Changing a minibinder against ribosomal protein uS5

A strand rich in arginine and lysine, lying beside a patch of isoleucine and valine, asks a binder to accommodate charge, backbone hydrogen bonding and greasy surface within a small space. This was the problem posed to a 66-residue minibinder by small ribosomal subunit protein uS5 from Picosynechococcus sp. Every structure and binding effect described here was predicted by computation, not measured.

Target sequence: MAKRRKSSKNKEKETNWQERVIQIRRVSKVVKGGKKLSFRAIVVIGNETGKVGVGVGKAGDVIGAVRKGVSDAKKHVVDVPLTKTNTITHRINGVAGGAKVMMRPAAPGTGVIAGGAVRTVLELAGVKNILAKQLGSSSPLNNARATVDALGNLRSFSSVAQERGVSIERIYA

Starting binder: DDAEETLRLMYRLLRRDWARQDGDGDDDDDDDDENAVSPSVLAEFNRLLQRYLRRVREEEAEEEEQ

This is the structural model for those sequences.
């Protein structure tokens, strides 16, 4: 059985993945026979080159919850069309539950101007110049999800040109 | 076993934080949905977690090869 190595492709994806837990809490469940403790973890993953995701895991132990959160986040990874200056292409909003996040591009050298969970998502996505603001609920999960929602709906310059009925030549010429 | 030491440190960190929270009152258990890890403890947990996950992945890759 020949062993074909997919190592460069898989290594780039796995080597570049960073995981960051933005919340861990204990959860008591009422089950037959009494109460049982479980743990809930909210995890953000990203490769700092335009991929980011948010996930939730629950398990009877903390590490298990984190692992499930990472697995869940990998199912919800979005691609972020980053510009050459490591920012987003246009102003955009994201929503999740009661949370709303507004973000807009920023000049090189600005840094990531964002709070809490939003900052973590943007940093792991590889965004280095951005202005973002939380406009609703303070929930870390919903703010992280709102940020991913916004990032996943970004359009490229080619897409914007086509939407407005102008040629690429006019934009770039 | 380096992964196991990292895991012990992570659990000790969490147990200490939650013991501090639990030891302040007997009725805190009635409102369990607010038992979040404090931000400073979470930051240290994330540092240790990255070490732990890296080592676990290295061990799993070695086992799959042979």
């Amino acid at each position: 059985m020949a062993k074909r190595r997919k190592s460069s492709k898989n290594k780039e994806k796995e080597t570049n993945w960073q995981e960051r837990v933005i919340q861990i809490r204990r959860v008591s469940k009422v089950v037959k026979g009494g109460k049982k403790l479980s743990f809930r973890a909210i995890v953000v993953i990203g490769n700092e080159t335009g991929k980011v995701g948010v996930g939730v895991g629950k398990a009877g132990d903390v590490i298990g919850a984190v692992r499930k959160g990472v697995s869940d986040a990998k199912k919800h990874v979005v691609d972020v069309p980053l510009t050459k200056t490591n920012t987003i292409t246009h102003r955009i909003n994201g929503v999740a539950g009661g949370a709303k996040v507004m973000m807009r591009p920023a000049a090189p050298g600005t840094g990531v101007i964002a709070g809490g969970a939003v900052r973590t998502v943007l940093e792991l996505a590889g965004v280095k110049n951005i202005l973002a603001k939380q406009l609703g609920s303070s929930s870390p999960l919903n703010n992280a999800r709102a940020t991913v929602d916004a990032l996943g709906n970004l359009r490229s310059f080619s897409s914007v040109a086509q939407e407005r009925g102008v040629s690429i030549e006019r934009i770039y010429a | 076993d380096d992964a196991e030491e990292t895991l012990r440190l992570m659990y000790r960190l969490l147990r200490r934080d939650w013991a501090r929270q639990d030891g302040d009152g007997d009725d805190d258990d009635d409102d369990d949905d607010e038992n979040a890890v404090s931000p400073s403890v979470l930051a240290e947990f994330n540092r240790l977690l990255q070490r732990y996950l890296r080592r676990v992945r290295e061990e799993e890759a070695e086992e799959e090869e042979q």

The binder had two helices, joined by an acidic loop and a short strand. Each variant was made from, and compared with, the parent sequence, meaning the best design up to that point. Residues belong to the binder unless identified as the target's.

The first variant was Met10Phe/Leu49Phe/Tyr52Gln. Leu49 had rested against target Val66, while Met10 and Tyr52 grazed target Ile63. The modelled interface deteriorated, and no reliable binding arrangement emerged. The rigid phenylalanine rings may have fitted poorly against the target helix.

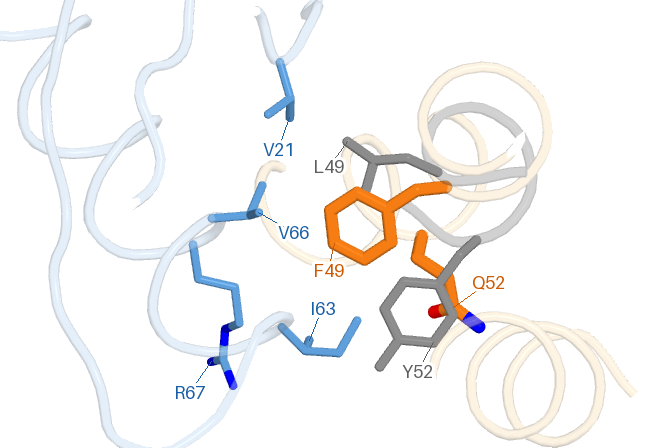
Leu49Phe/Tyr52Gln near target Val21, Ile63, Val66 and Arg67, with old side chains gray, new ones orange and target residues blue. Here and below, any dashes link polar atoms that lie close in one sampled model; some don't hold up in repeat predictions, and the text doesn't count them.

In Asp22Trp/Asn35Gln/Leu42Met/Arg57Asn, Asp22 and Arg57 had formed salt bridges to target Arg26 and Glu19, respectively. Asn35 had paired with the backbone of target Arg26, and Leu42 had touched target Val21, Ile22 and Ile24. The combination was expected to hurt. The binder could not be placed with confidence, plausibly because both charge pairs were removed.

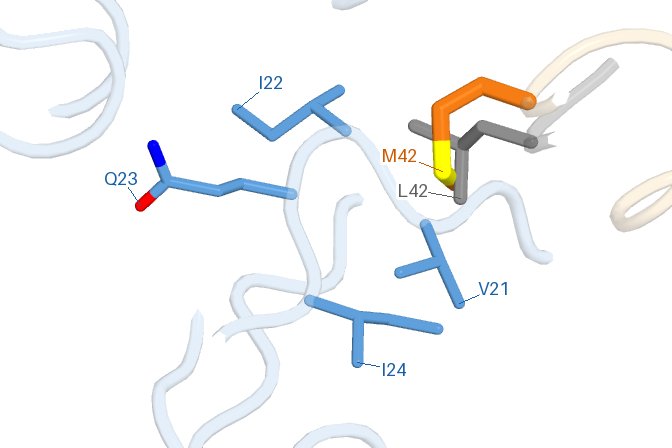
Leu42Met beside target Val21, Ile22, Gln23 and Ile24.

Asp33Thr/Glu65His replaced an aspartate that brushed target Arg25 and a glutamate with no lasting contact. The modelled interface improved, and this became the parent sequence. Neither new residue held a steady contact, and Trp18 lost touch with target Val62, so the contacts did not explain the gain.

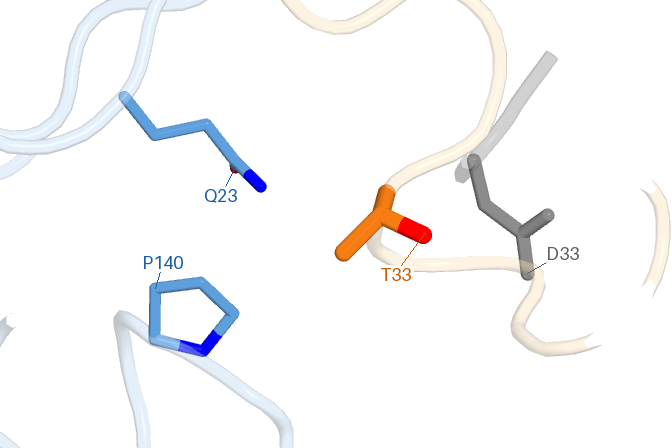
Asp33Thr with target Gln23 and Pro140.

Next came Trp18Phe/Thr33Ser/Asn35Phe. Trp18 had lain against target Ile24, Arg26 and Phe39, Thr33 had no steady partner, and Asn35 had hydrogen-bonded to target Arg26. These changes were expected to hurt. The binder shifted and Ser33 paired with the backbone of target Ser28, but Phe18 missed target Ile24, and Phe35 kept the backbone pairing without asparagine's additional hydrogen bond. Those losses may have outweighed the gain.

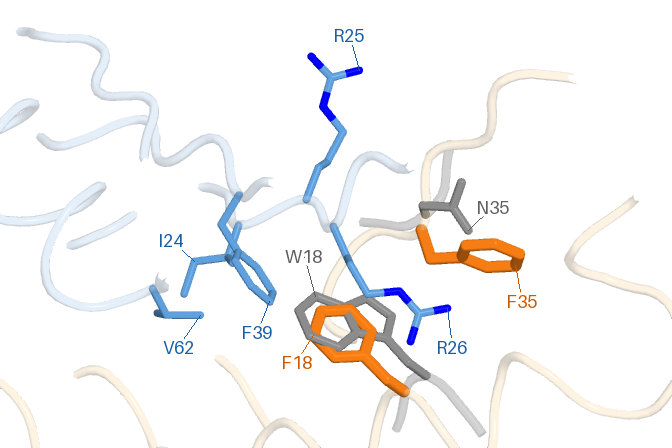
Trp18Phe/Asn35Phe among target Ile24, Arg26, Phe39 and Val62.

Before Asp29Pro/Ala36Val/Val37Ala, Asp29 had no stable contact, Ala36 touched target Arg25, and Val37 met target Ile24 through both packing and a backbone bond. The variant was expected to help and was carried forward. In a shifted arrangement, Val36 reached target Gln23 as well as Arg25, Ala37 kept the backbone bond, and Pro29 skimmed target Val30. Asp32 now engaged target Lys29 and Val30, and Leu14 reached target Ile24. Valine favors extended backbones and proline restricts loops, so together they may have settled this segment along the target strand.

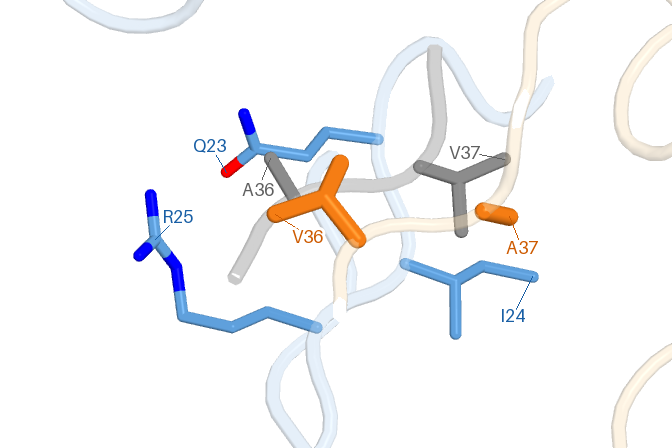
Ala36Val/Val37Ala alongside target Gln23, Ile24 and Arg25.

Glu34Gln/Ala37Ser/Tyr52Arg/Leu53Gln involved Glu34, salt-bridged to target Arg25, and residues that met target Ile24, Ile63 and Glu19, respectively. The modelled interface deteriorated sharply, leaving no dependable placement. Removing an acid and adding an arginine probably suited this basic site poorly.

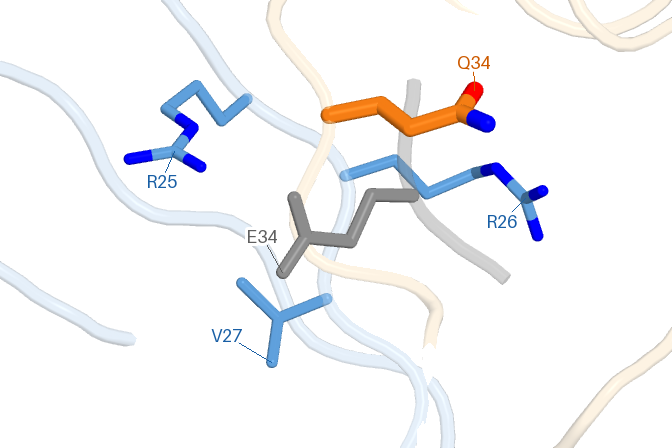
Glu34Gln beside target Arg25, Arg26 and Val27.

In Leu7Arg/Leu14Tyr/Leu42Pro/Glu60Gln, the leucines had together covered target Val21, Ile22, Ile24, Val62 and Ile63, while Glu60 only brushed target Arg67. This set was expected to hurt badly, and no convincing complex formed. Likely causes included a charge facing hydrophobic surface and a proline interrupting the second helix.

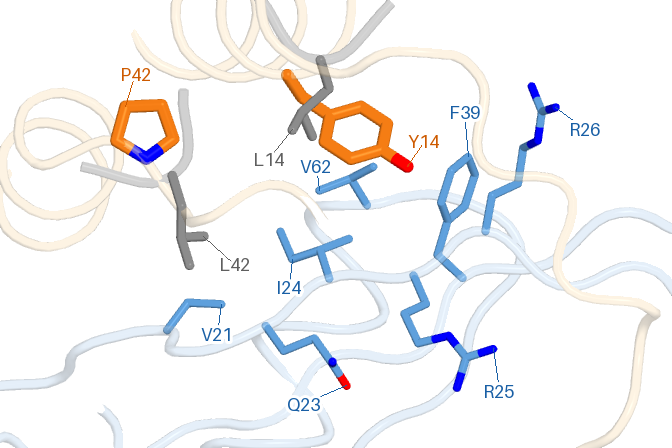
Leu14Tyr/Leu42Pro near target Val21, Ile24, Phe39 and Val62.

Trp18Glu/Ala37Trp changed the ring that lay against target Ile24, Arg26, Phe39 and Val62 in this parent sequence, along with the alanine paired to target Ile24. A large deterioration of the modelled interface followed, with the binder's position uncertain. Glutamate probably could not replace the ring's nonpolar surface, and tryptophan may have crowded the paired backbones.

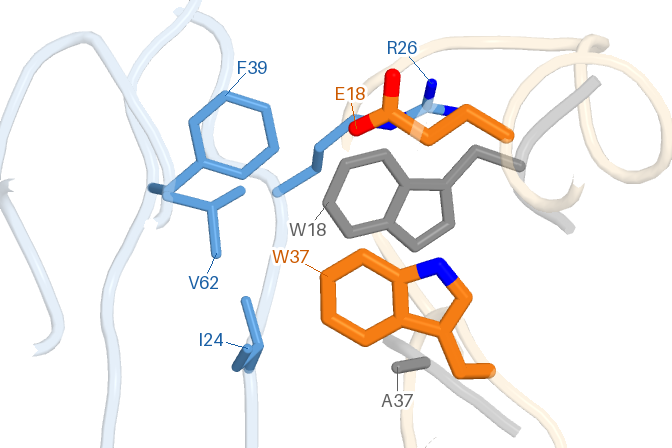
Trp18Glu/Ala37Trp with target Ile24, Arg26, Phe39 and Val62.

Trp18Glu/Glu34Gln/Phe45Val/His65Gln altered the same ring and the acid paired with target Arg25. Phe45 had contacted target Val21, Ile24, Val62 and Val66, and His65 had lain against target Arg5, Lys6 and Lys9. The changes were expected to hurt greatly. No trustworthy arrangement remained, plausibly because losing both aromatic residues hollowed out the hydrophobic center.

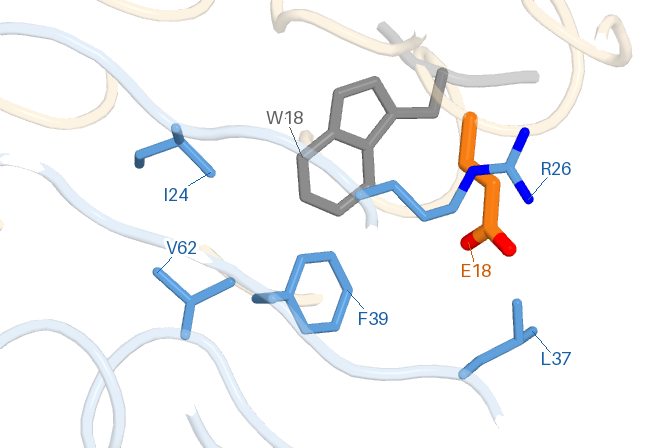
Trp18Glu among target Ile24, Arg26, Leu37, Phe39 and Val62.

With Leu14Phe/Gln66Trp, aromatics replaced a leucine touching target Ile24 and Val62 and a terminal glutamine with no steady partner. The modelled interface deteriorated markedly. Phe14 kept those neighbors and Trp66 found none, but the binder moved. Although Tyr11 gained target Asp61 and Phe45 gained target Ile63, Asp32 and Thr33 lost their hold on target Ser28 through Val30. The bulkier ring may have levered the binder out of position, showing how local contacts can survive while distant ones suffer.

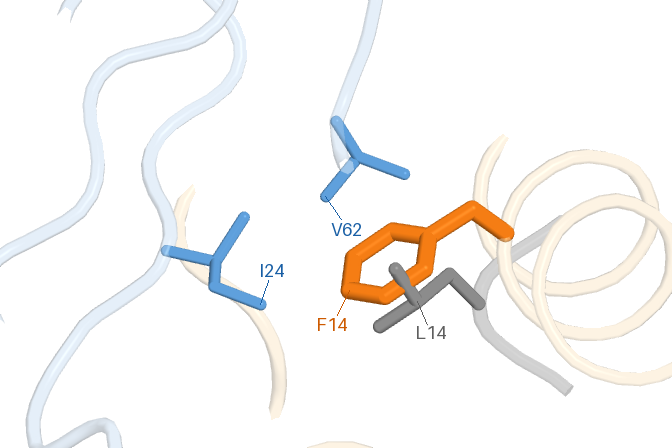
Leu14Phe beside target Ile24 and Val62.

Leu14Arg/Glu34Asn/Leu49Phe revisited that leucine, the salt bridge to target Arg25 and the contact with target Val66. It was expected to hurt severely, and the binder had no reliable placement. Burying arginine among nonpolar groups was a likely cost, though the other changes could also have contributed.

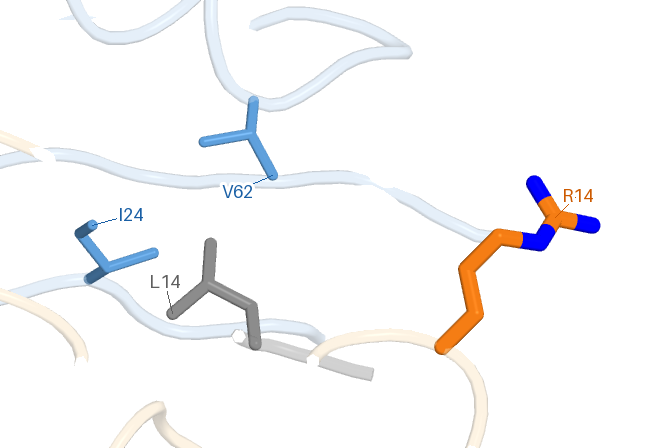
Leu14Arg with target Ile24 and Val62.

Thr33Asp/Glu34Asp/Asn35Asp rewrote the strand. Thr33 and Asn35 had paired with the backbones of target Ser28 and Arg26, while Glu34 lay across target Arg25 and Val27. The modelled interface became far worse. Asp35 gained a salt bridge to target Arg26, but Asp33 and Asp34 held no steady contacts, and Asp32 lost its packing with target Lys29 and bond to Val30. Aspartate is short and a poor strand former, which apparently mattered more than its complementary charge.

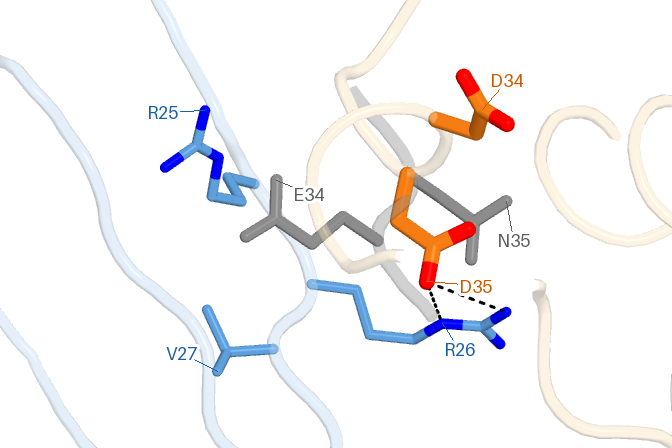
Glu34Asp/Asn35Asp alongside target Arg25, Arg26 and Val27.

In Asp26Trp/Asn46Leu, Asp26 had no lasting contact, whereas Asn46 had touched target Arg20 and Val21 and hydrogen-bonded to the latter's backbone. The pair was expected to hurt considerably, and no well-defined complex emerged. Leucine's side chain cannot supply that bond, a plausible reason for the loss.

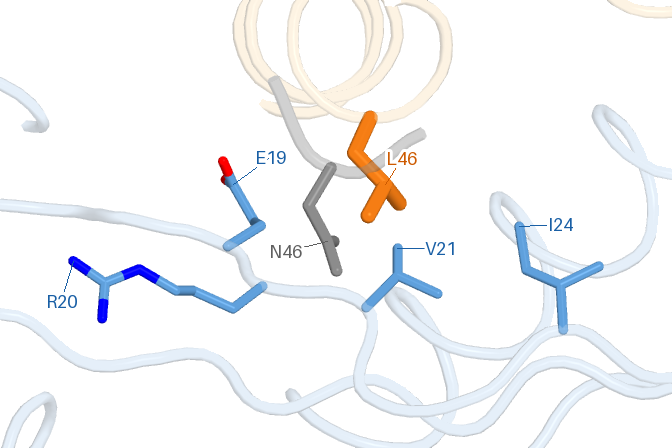
Asn46Leu near target Glu19, Arg20, Val21 and Ile24.

Trp18Phe/Thr33Ser/Asn35Phe/Gln50Lys joined an earlier trio to a change at Gln50, which had grazed target Glu19. Trp18 had covered target Ile24, Arg26, Phe39 and Val62, and Thr33 and Asn35 had paired with the target strand. The modelled interface improved, giving a new parent sequence. Ser33 and Phe35 kept the backbone pairing, Phe18 touched target Arg26 and Phe39, Lys50 had no steady partner, and Tyr11 gained target Asp61. The trio had been unfavorable before, so either the intervening loop and strand changes or Lys50 may have tipped the balance.

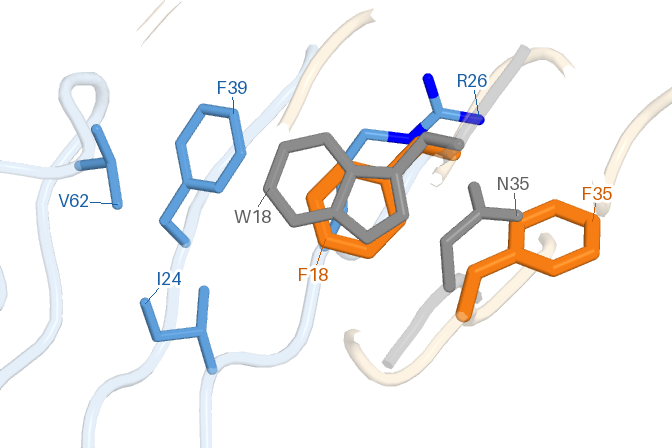
Trp18Phe/Asn35Phe with target Ile24, Arg26, Phe39 and Val62.

Before Leu14Met/Asp22Glu/Tyr52Leu/Glu60Ala, Leu14 touched target Ile24 and Val62, Asp22 bridged to target Arg26, Tyr52 hydrogen-bonded to target Arg67, and Glu60 had no stable contact. The changes were expected to help, and all were kept. Met14 and Glu22 preserved their predecessors' contacts, while Leu52 and Ala60 made no lasting ones. Phe18 reached target Ile24, Leu49 moved from target Val66 to Glu19, and Arg57 lost its salt bridge. Flexible methionine and longer glutamate may have eased the fit, although neither was tested alone.

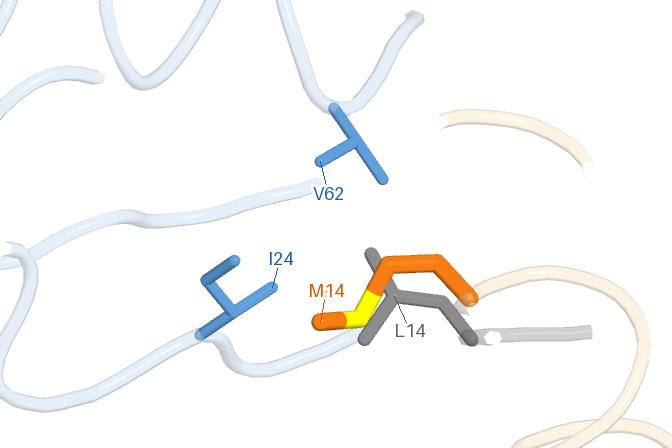
Leu14Met beside target Ile24 and Val62.

Asp32Leu/Asn46Met replaced residues that had hydrogen-bonded to the target backbone at Val30 and Val21, respectively. Asp32 had also formed a salt bridge with target Lys29. The modelled interface deteriorated steeply, and the binder's placement became unreliable. Polar anchors at both ends of the target strand had probably been lost together.

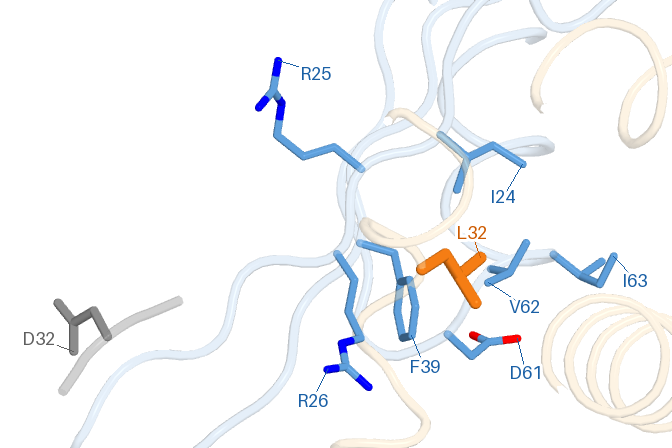
Asp32Leu, shown with target Ile24, Arg25, Arg26, Phe39 and Val62.

In Asp31Glu/Leu49Arg, the backbone of Asp31 had bonded to target Lys35, and Leu49 had leaned on target Glu19. The modelled interface was about as good as before, so the parent sequence stayed. Glu31 kept the bond, and Arg49 bridged to target Glu19 while touching target Val66. Contacts lost by Phe45, Leu53 and Arg57 may have offset those gains.

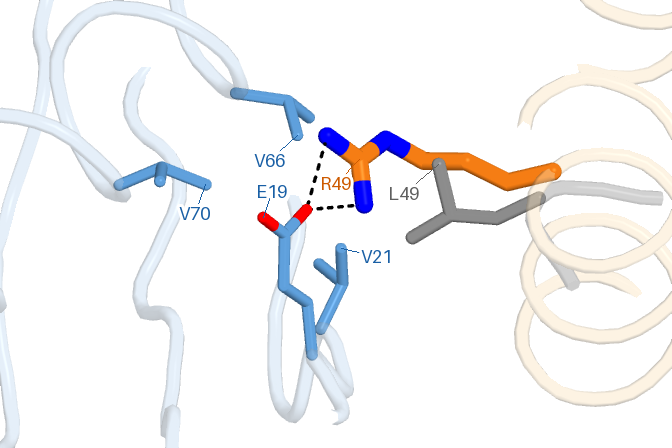
Leu49Arg among target Glu19, Val21, Val66 and Val70.

Tyr11Met/Asp28Lys/Asp31Leu/Phe35Gly followed. Tyr11 had hydrogen-bonded to target Asp61 and touched target Ile63, both aspartates had bonded through their backbones to target Lys35, and Phe35 had paired with target Arg26. The variant was expected to hurt substantially. Met11 retained only target Ile63, and Lys28 and Leu31 had no steady partners. Gly35 stayed paired, but hydrogen bonds along the strand rearranged, suggesting that flexible glycine and a less acidic loop had disturbed its alignment.

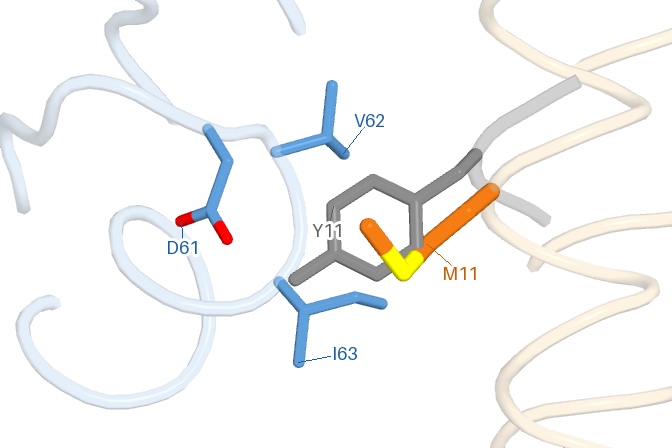
Tyr11Met near target Asp61, Val62 and Ile63.

Glu5Ser/Asp31Glu changed a glutamate without a lasting contact and an aspartate whose backbone bonded to target Lys35. The expected effect was essentially neutral, and neither change was retained. Ser5 found no partner and Glu31 kept the bond, consistent with a backbone contact tolerating a similar side chain.

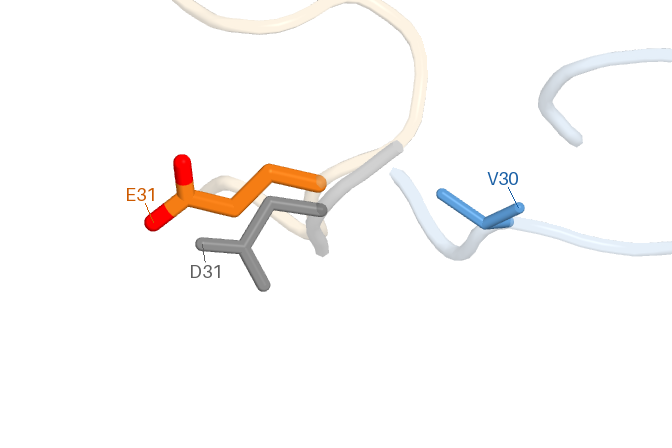
Asp31Glu beside target Val30.

The best design overall was the one produced by Leu14Met/Asp22Glu/Tyr52Leu/Glu60Ala. Relative to the start it also carried Trp18Phe, Asp29Pro, Asp33Ser, Asn35Phe, Ala36Val, Val37Ala, Gln50Lys and Glu65His. Its modelled interface was far better than the starting one and was predicted with confidence.

Final binder: DDAEETLRLMYRLMRRDFARQEGDGDDDPDDDSEFVASPSVLAEFNRLLKRLLRRVREEAAEEEHQ

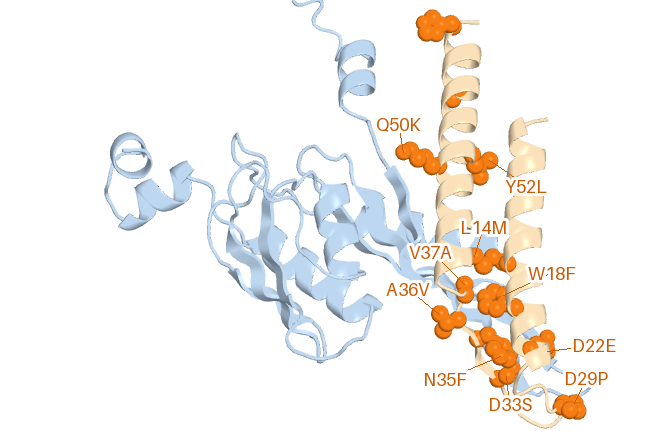
The whole final complex, with the target pale blue, the binder pale orange and side chains that differ from the start as orange spheres.

For this target, the predictions favored backbone pairing from binder positions 33, 35 and 37 to target Ser28, Arg26 and Ile24, with serine or threonine at 33, valine at 36 and a small alanine at 37. They favored specifically placed acids, with Glu22, Asp32 and Glu34 facing target Arg26, Lys29 and Arg25. The hydrophobic patch was best covered by leucine or methionine at 14, aromatic rings at 18 and 45, and leucines at 7 and 42. At its edges, Tyr11 and Asn46 supplied hydrogen bonds to target Asp61 and the backbone of target Val21.

Because changes always came in groups, these preferences remained inferences. With that caution, the predictions argued against charges in the hydrophobic center, rings at 14, bulk at 37, proline in the second helix, a run of aspartates in the strand, and nonpolar replacements for the anchors at 32 and 46.